# Tuning an antibody against a GGDEF domain-containing protein

An arginine projects from a helix of the target and hydrogen-bonds to the backbone of an antibody loop. Around it lies a largely helical site that mixes glutamates with hydrophobic side chains. The target is a GGDEF domain-containing protein from a Planctomycetales bacterium, and the binder is an antibody Fv, followed here through a ranked series of variants. Every structure and binding outcome is computed, and none is measured.

Target: MLGWLRLFARSRVERTLLLDPDEFDAMLARERSRADRAGTRFSVLNLSIPATQLQAADLQSIAEVFHSRRRATDLTGRTQDGRIGIVLPDTSREQAEILAASLRETLGSKEITFSHTITVYPETHQ

Starting Fv: VH: EVQLQESGPGLVKPSETLSLTCTVSGDSSSSNSYNWIRQPPGRALEWMGYIYSSGSTGYSLSLRSRITISRDTSKNQYSLRLSSVTAADTAMYYCALVIYSYEYGVYWGQGTTVTVSS VL: DIVLTQSPSSLSASVGDRVTITCRASESISFKGSDGLHWFQQKPGKAPKLLIYVASNLKSGVPSRFSGSGSGTDFTLTISSLQPEDFATYYCQQVFSDPITFGQGTKLEIK

Backbone model:
């Protein structure tokens, strides 16, 4: 009984910092609507971490790194295709790349690797 | 293993268009940008613009009206066009690959000198 | 545009000296606790070479006598014990905001 509660509590940091896929999609839709009305843009940093190497402790480590940034305006969640999405309001692609480089250094020190993509809304073609 | 080579005419007449090509080998990264950077003789580096792997471009404000950067994916080539050149455009021109995957990296070609003169 | 101002513009030093070069940005280039500032070394007739990325990360293959520090608007490149191969021109670069800009350079000469 208590062991089950302690396992559940051990993952609490992850759950408070990571939206589930449906919540992330809903939040992303709200950010698109806000950006359209305000004439502003945002970036989404998508992280791909191999699922075969991802443990519950790794998810907690990732969530703690995001939390340690102390900027709670950014929203993180799991995407429907199994990536981790970070929505960055009022953020350019270049700024998102700065964050990606920093995350790679921090997570690399914990032996967590990833590939990433950045999507900017609204998308600028050419 | 990544190699970049700039090519194009070394001499361009005023008011004409400067055209350079960067030919790339050994790049297998999925998240990158190709940048054009120039350096006038004895002067500082000047970023001109980039093209991301997505096709998105960004240009320096001072050059935005005259510059185009494009990609030919079938030839692994990246092109710079700078229209209406003057003597102020005389410089060494570099292409540079920025890799965002794994460890951040910037890989430069050897550069090619372009002189704008009649 | 974000202007990067390096100091000094030129510097003479002896082998074994500790050398410090500064870069000041005209506005903060910090994003989420990380700074979009890189340092490059350029030897005469050669393309630049990346030394330090995101203010303080030493690029692999670069000697450990090089280090970067600072945040916000004020950044420093340090060479702890100058070697003969270190004479070059050093540039800072910001990648925080378009247009990407370089500092004017610091020429390091060996006495």
């Amino acid at each position: 009984m208590l062991g089950w509660l302690r396992l559940f509590a051990r993952s609490r940091v992850e759950r408070t910092l990571l939206l589930d896929p449906d919540e992330f999609d809903a939040m992303l839709a709200r950010e698109r609507s806000r950006a359209d009305r305000a004439g502003t843009r945002f970036s989404v940093l998508n992280l791909s971490i191999p699922a075969t190497q991802l443990q519950a402790a790794d998810l907690q480590s990732i969530a703690e790194v995001f939390h340690s940034r102390r900027r709670a305006t950014d929203l993180t969640g799991r995407t429907q295709d199994g990536r981790i999405g970070i929505v960055l309001p009022d953020t350019s692609r270049e700024q998102a790349e700065i964050l990606a480089a920093s995350l790679r250094e921090t997570l690399g020190s914990k032996e967590i690797t990833f590939s990433h993509t950045i999507t900017v809304y609204p998308e600028t073609h050419q | 293993e990544v190699q970049l080579q700039e090519s194009g005419p070394g001499l361009v007449k005023p008011s004409e268009t400067l055209s350079l090509t960067c030919t790339v080998s050994g790049d297998s990264s999925s998240s990158n940008s190709y940048n054009w950077i120039r350096q006038p003789p004895g002067r500082a580096l000047e970023w001109m613009g980039y093209i991301y792997s997505s096709g998105s471009t960004g240009y320096s404000l001072s050059l935005r009206s005259r510059i185009t950067i494009s990609r030919d994916t079938s030839k692994n080539q990246y092109s710079l066009r700078l229209s209406s050149v003057t003597a102020a455009d005389t410089a060494m021109y570099y292409c540079a690959l920025v890799i965002y995957s794994y460890e951040y990296g910037v890989y430069w070609g050897q550069g090619t000198t372009v002189t704008v003169s009649s | 545009d974000i202007v990067l101002t390096q100091s000094p513009s030129s510097l003479s030093a002896s082998v074994g000296d500790r050398v410090t070069i500064t870069c000041r940005a005209s506005e903060s280039i910090s994003f989420k606790g990380s700074d979009g500032l890189h340092w490059f070394q350029q030897k005469p007739g050669k393309a630049p070479k990346l030394l330090i990325y995101v203010a303080s990360n030493l690029k692999s293959g670069v000697p450990s006598r090089f280090s970067g520090s600072g945040s916000g608007t004020d950044f420093t490149l340090t060479i702890s014990s100058l070697q003969p191969e270190d004479f070059a021109t050093y540039y800072c670069q910001q990648v925080f905001s378009d247009p990407i800009t370089f500092g004017q350079g610091t020429k390091l000469e060996i006495k």

Numbering is sequential along each chain. H: and L: mark the binder's heavy and light chains, and unprefixed residues belong to the target. Each design is compared with the parent sequence, meaning the best one so far.

## 1. H:Y59S

H:Y59, in CDR-H2, has no consistent contact with the target. Does H:Y59S improve the fit?

Yes, predicted binding improves, and the substitution joins the parent sequence. The serine only grazes Q126, so its contacts do little to explain the gain.

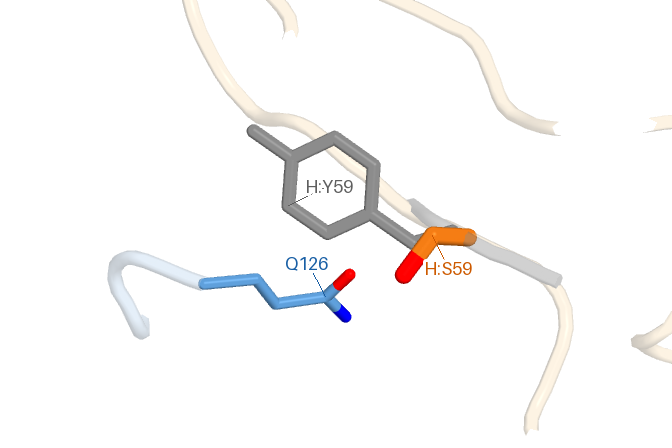
H:Y59S beside Q126, with the old side chain in gray, the new one in orange and the target in blue. The close-ups each come from a single predicted structure, whose polar contacts are dashed; some don't hold up in repeat predictions, and the text doesn't count them.

## 2. L:S34F

L:S34, in CDR-L1, hydrogen-bonds to R69 and S102. Would L:S34F outcompete the parent sequence?

No, it is predicted to lose by a wide margin, and no reliable binding mode emerges. Phenylalanine cannot make the serine's side-chain hydrogen bonds, and its ring is probably too large for the space.

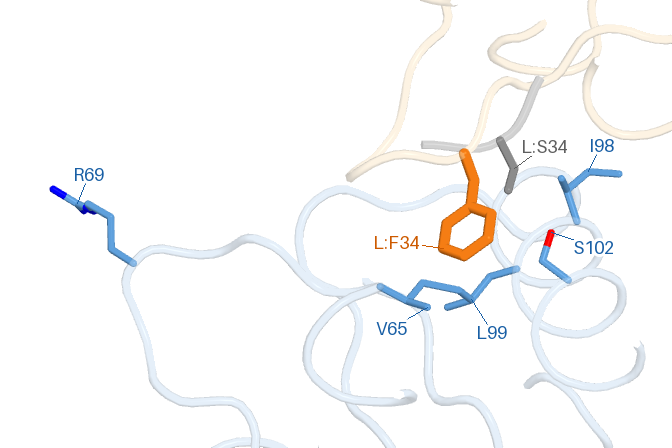
L:S34F among target residues V65, R69, I98, L99 and S102.

## 3. H:Y100F

H:Y100, in CDR-H3, rests against E97. Suppose a colleague asks your opinion: does H:Y100F bind more or less strongly than the parent sequence?

Far less strongly, according to the prediction, which cannot place the antibody with confidence. Only a hydroxyl has gone, suggesting that a polar tip matters here, although the tyrosine's contacts do not show why.

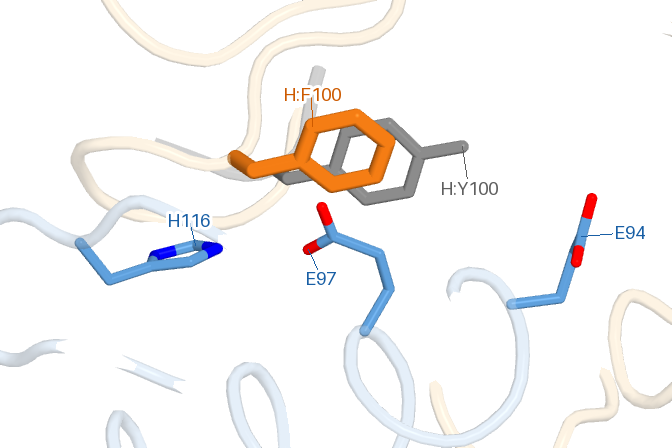
H:Y100F with target residues E94, E97 and H116.

## 4. H:T57F

H:T57, in CDR-H2, just brushes Q126. What is the expected effect of H:T57F?

It is expected to diminish binding, even though the new ring lies against Q126. A large hydrophobic group may be a poor partner for this polar residue at the end of the target chain.

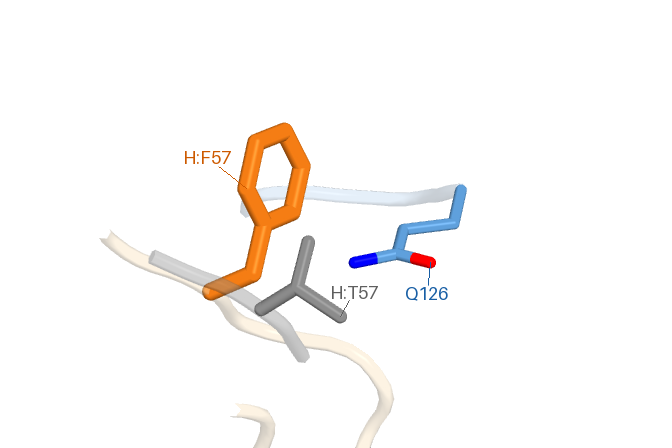
H:T57F next to target residue Q126.

## 5. L:G33E

L:G33, in CDR-L1, makes no lasting contact with the target. Does L:G33E improve complementarity?

No, predicted binding worsens, and the placement of the antibody becomes uncertain. Contacts offer no explanation, but glycine allows backbone angles that other residues resist, and the loop may need that freedom.

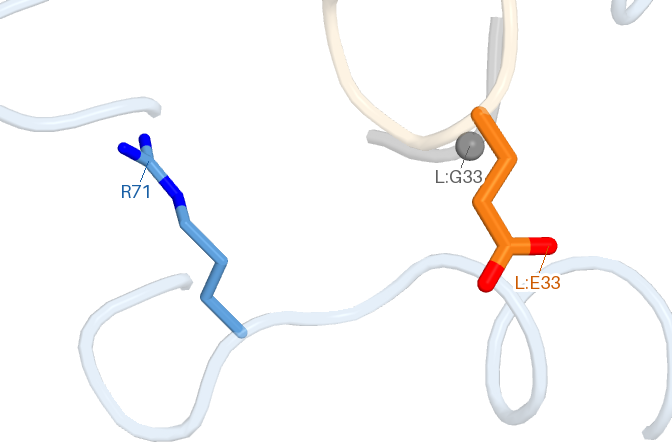
L:G33E with target residue R71.

## 6. H:Y102E/L:F31V

H:Y102, in CDR-H3, hydrogen-bonds to R104 through its backbone, while L:F31, in CDR-L1, leans on T91, Q95 and L99. Would H:Y102E/L:F31V outcompete the parent sequence?

Yes, it is predicted to, and both substitutions carry forward. H:E102 keeps the backbone bond, and L:V31 sits against Q95 and I98. Glutamate may suit the positive charge of R104, and valine may fit the helix more neatly. Because they change together, neither can be given the credit.

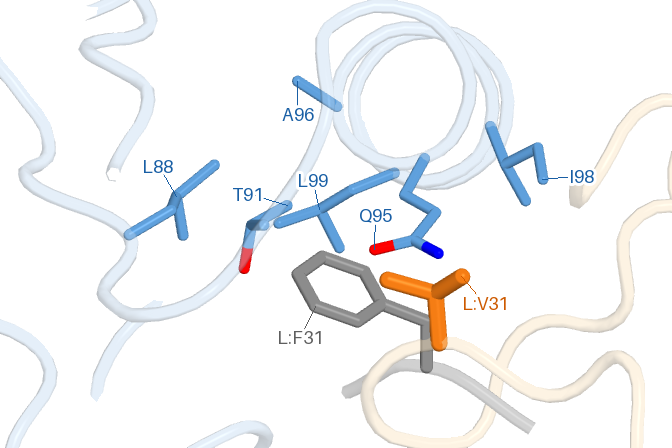
L:F31V among target residues T91, Q95, I98 and L99.

## 7. H:Y100D

In the new parent sequence, H:Y100 touches E97 and its backbone hydrogen-bonds to R104. What would you tell a colleague to expect from H:Y100D?

Expect much weaker binding, with no dependable model of the complex. Aspartate removes the ring and brings a negative charge close to E97, so lost packing and repulsion probably add up.

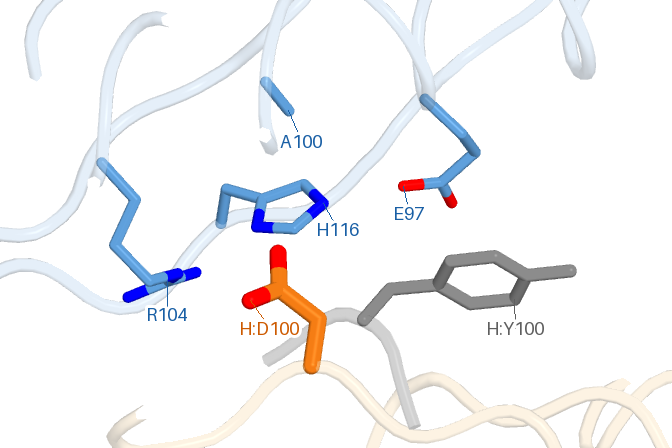
H:Y100D laid onto the parent sequence's pose, with target residues E97, A100, R104 and H116.

## 8. H:Y100S

The same tyrosine, with its contacts to E97 and R104, now gives way to serine. What effect should H:Y100S have?

It is expected to reduce binding. The serine hydrogen-bonds to E97, and its backbone bonds to R104 and H116. Elsewhere, L:K32 stops packing against D74 and L:S34 loses its bond to R69.

The setback is milder than those of phenylalanine and aspartate. One reading that fits them all is that a neutral hydroxyl is valuable here and works best on an aromatic ring.

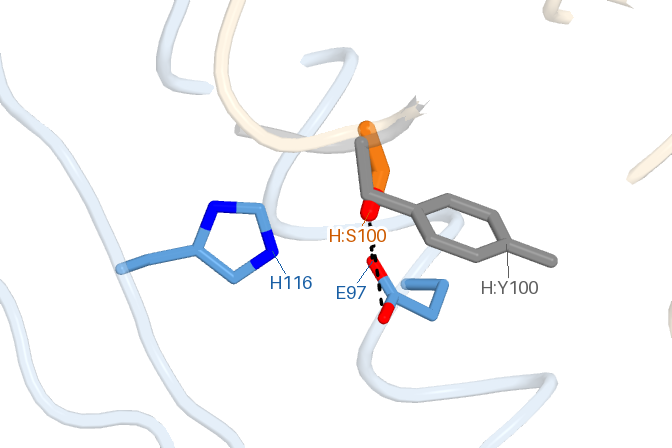
H:Y100S with target residues E97 and H116.

## 9. L:V95R

L:V95, in CDR-L3, makes a hydrophobic contact with I98. Does L:V95R make the surfaces a better match?

No, modelled binding worsens. The arginine lies along E94, forms a salt bridge with it and bonds to S92 through its own backbone. However, the antibody shifts. H:Y100 picks up contacts with E94 and I98, while the hydrogen bonds from H:Y50 to E94 and from H:E102 to R104 disappear. The new salt bridge apparently does not repay the cost of rearranging the interface.

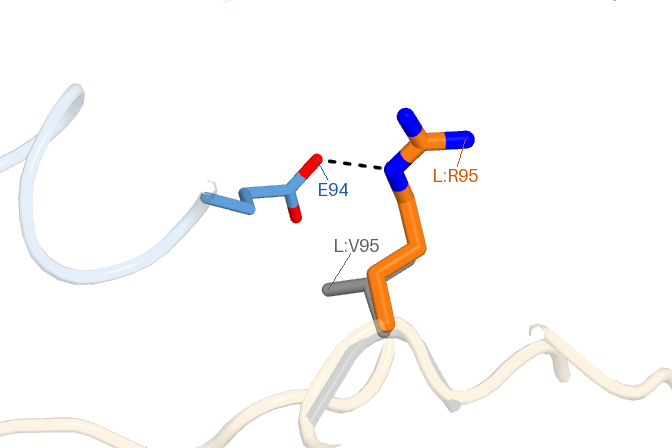
L:V95R beside target residue E94, with the old binder laid onto the new pose.

## 10. L:N57S

L:N57, in CDR-L2, sits against E105. Would L:N57S beat the parent sequence in a contest for the target?

Plausibly not: they are evenly matched in the prediction, so the asparagine stays. Serine still touches E105, though L:Y53 loses its packing there and L:K32 loses its salt bridge to D74. Either small polar side chain seems adequate.

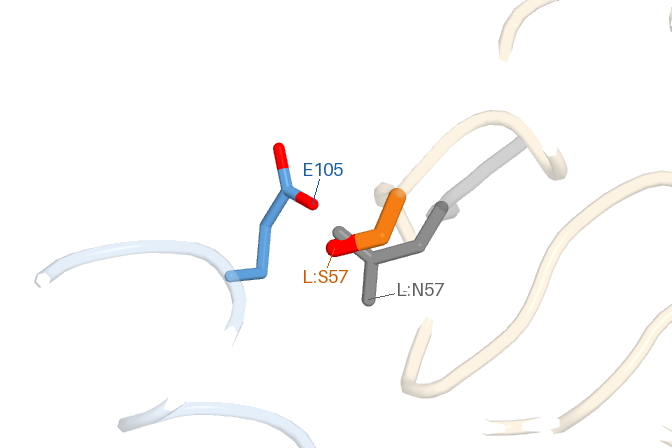
L:N57S next to target residue E105.

## 11. H:Y52D

H:Y52, in CDR-H2, lies against R93. If a colleague wants a second opinion on H:Y52D, how does it compare with the parent sequence?

It is predicted to bind far more poorly, and no convincing complex results. Aspartate beside arginine looks attractive on paper, but it lacks tyrosine's broad packing surface, and nearby E94 and E97 may repel it.

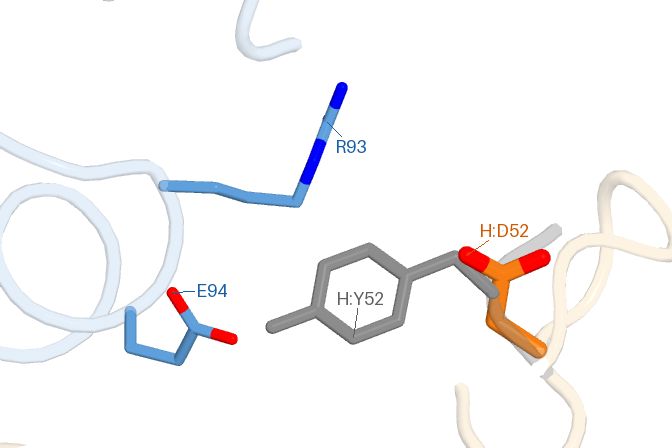
H:Y52D with target residues R93 and E94.

## 12. L:S34T

L:S34 still hydrogen-bonds to R69 and S102. In short, what should L:S34T do to binding?

It is expected to have little effect, and the serine stays. Threonine trades the hydrogen bonds for packing against I98 and S102. H:Y50 gains packing with E94 and L:V31 with L99, while L:K32 loses both its hold on D74 and its proximity to the like-charged R71. These changes may cancel out. The position seems to have room for an extra methyl group, though not for a phenyl ring.

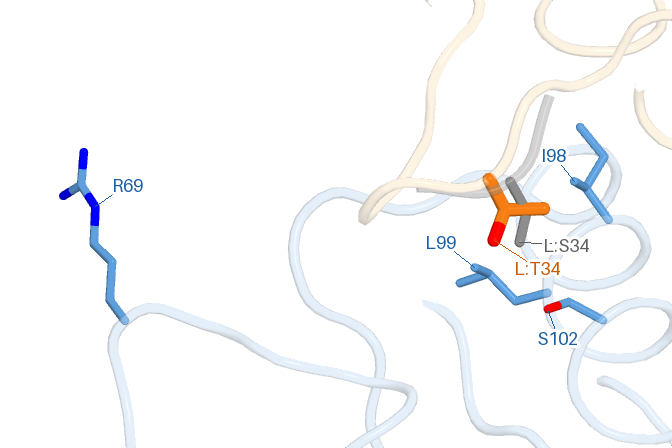
L:S34T among target residues R69, I98, L99 and S102.

## 13. L:G36Y

L:G36, in CDR-L1, makes only glancing contact with I98. Does L:G36Y improve complementarity?

No, predicted binding falls sharply, and the antibody has no well-defined position. The glycine probably sits where there is little room, so a tyrosine would crowd the helix or distort the loop.

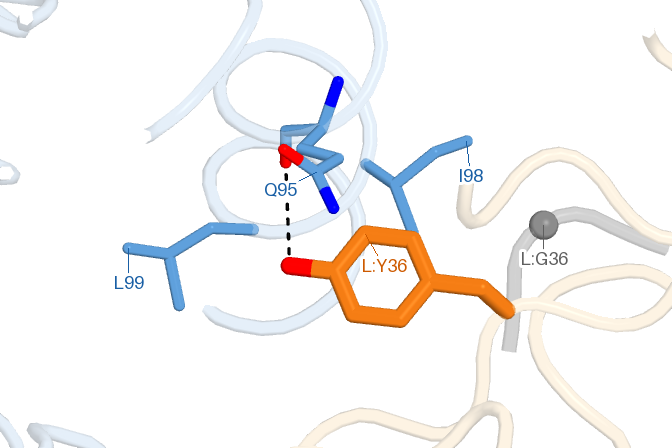
L:G36Y with target residues Q95, I98 and L99.

## 14. L:D98T

L:D98, in CDR-L3, lies close to E94, which is also negatively charged. Would L:D98T outcompete the parent sequence?

Yes, the prediction favors it, and the substitution is kept. The neutral threonine settles against E94, and relief from charge repulsion is the likely reason for the gain.

Other contacts adjust too. H:S30 gains a hydrogen bond to the backbone of H116, H:Y52 gains one to E97, and L:V31 reaches L99. H:E103 is no longer close to the like-charged E105, while L:K32 loses its packing with D74 and L:S34 its bond to R69.

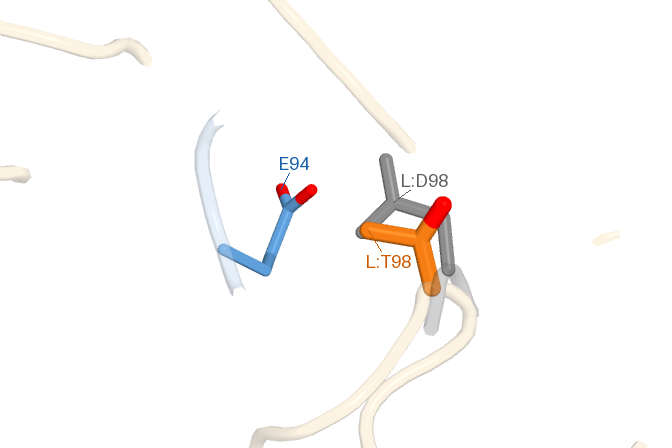
L:D98T beside target residue E94.

## What this target wants from a binder

The best design combines H:Y59S/H:Y102E/L:F31V/L:D98T. It ranks far above the start in predicted binding, and its interface is modelled with confidence.

Final Fv: VH: EVQLQESGPGLVKPSETLSLTCTVSGDSSSSNSYNWIRQPPGRALEWMGYIYSSGSTGSSLSLRSRITISRDTSKNQYSLRLSSVTAADTAMYYCALVIYSEEYGVYWGQGTTVTVSS VL: DIVLTQSPSSLSASVGDRVTITCRASESISVKGSDGLHWFQQKPGKAPKLLIYVASNLKSGVPSRFSGSGSGTDFTLTISSLQPEDFATYYCQQVFSTPITFGQGTKLEIK

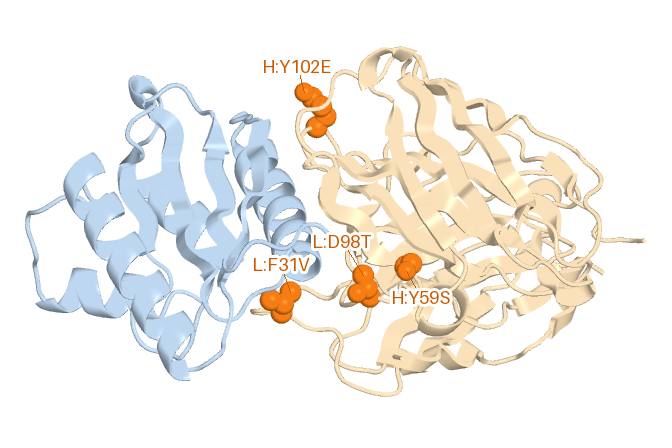
The final complex, with the target in pale blue, the binder in pale orange and the side chains that differ from the start as orange spheres.

On the heavy chain, the predictions favor tyrosines facing the charged stretch of the helix: H:Y50 at E94, H:Y52 at R93 and E97, and H:Y100 at E97. H:Y100 appears to need both its ring and its hydroxyl. R104 is held by the backbone of H:Y100, H:S101 and H:E102, so the shape of CDR-H3 probably matters as well.

On the light chain, they favor hydrophobic packing over Q95, I98 and L99, shared among L:V31, L:V95 and L:F96. A small hydroxyl-bearing side chain suits the position of L:S34 opposite S102, and the neutral L:T98 suits E94. E105 is met by L:Y53 and L:N57, the latter replaceable by serine.

The predictions argue against acidic residues facing E94 and E97, bulky rings in place of L:S34, L:G36 or H:T57, and glutamate in place of L:G33. They also disfavor giving up the contact between L:V95 and I98 for a salt bridge that moves the antibody.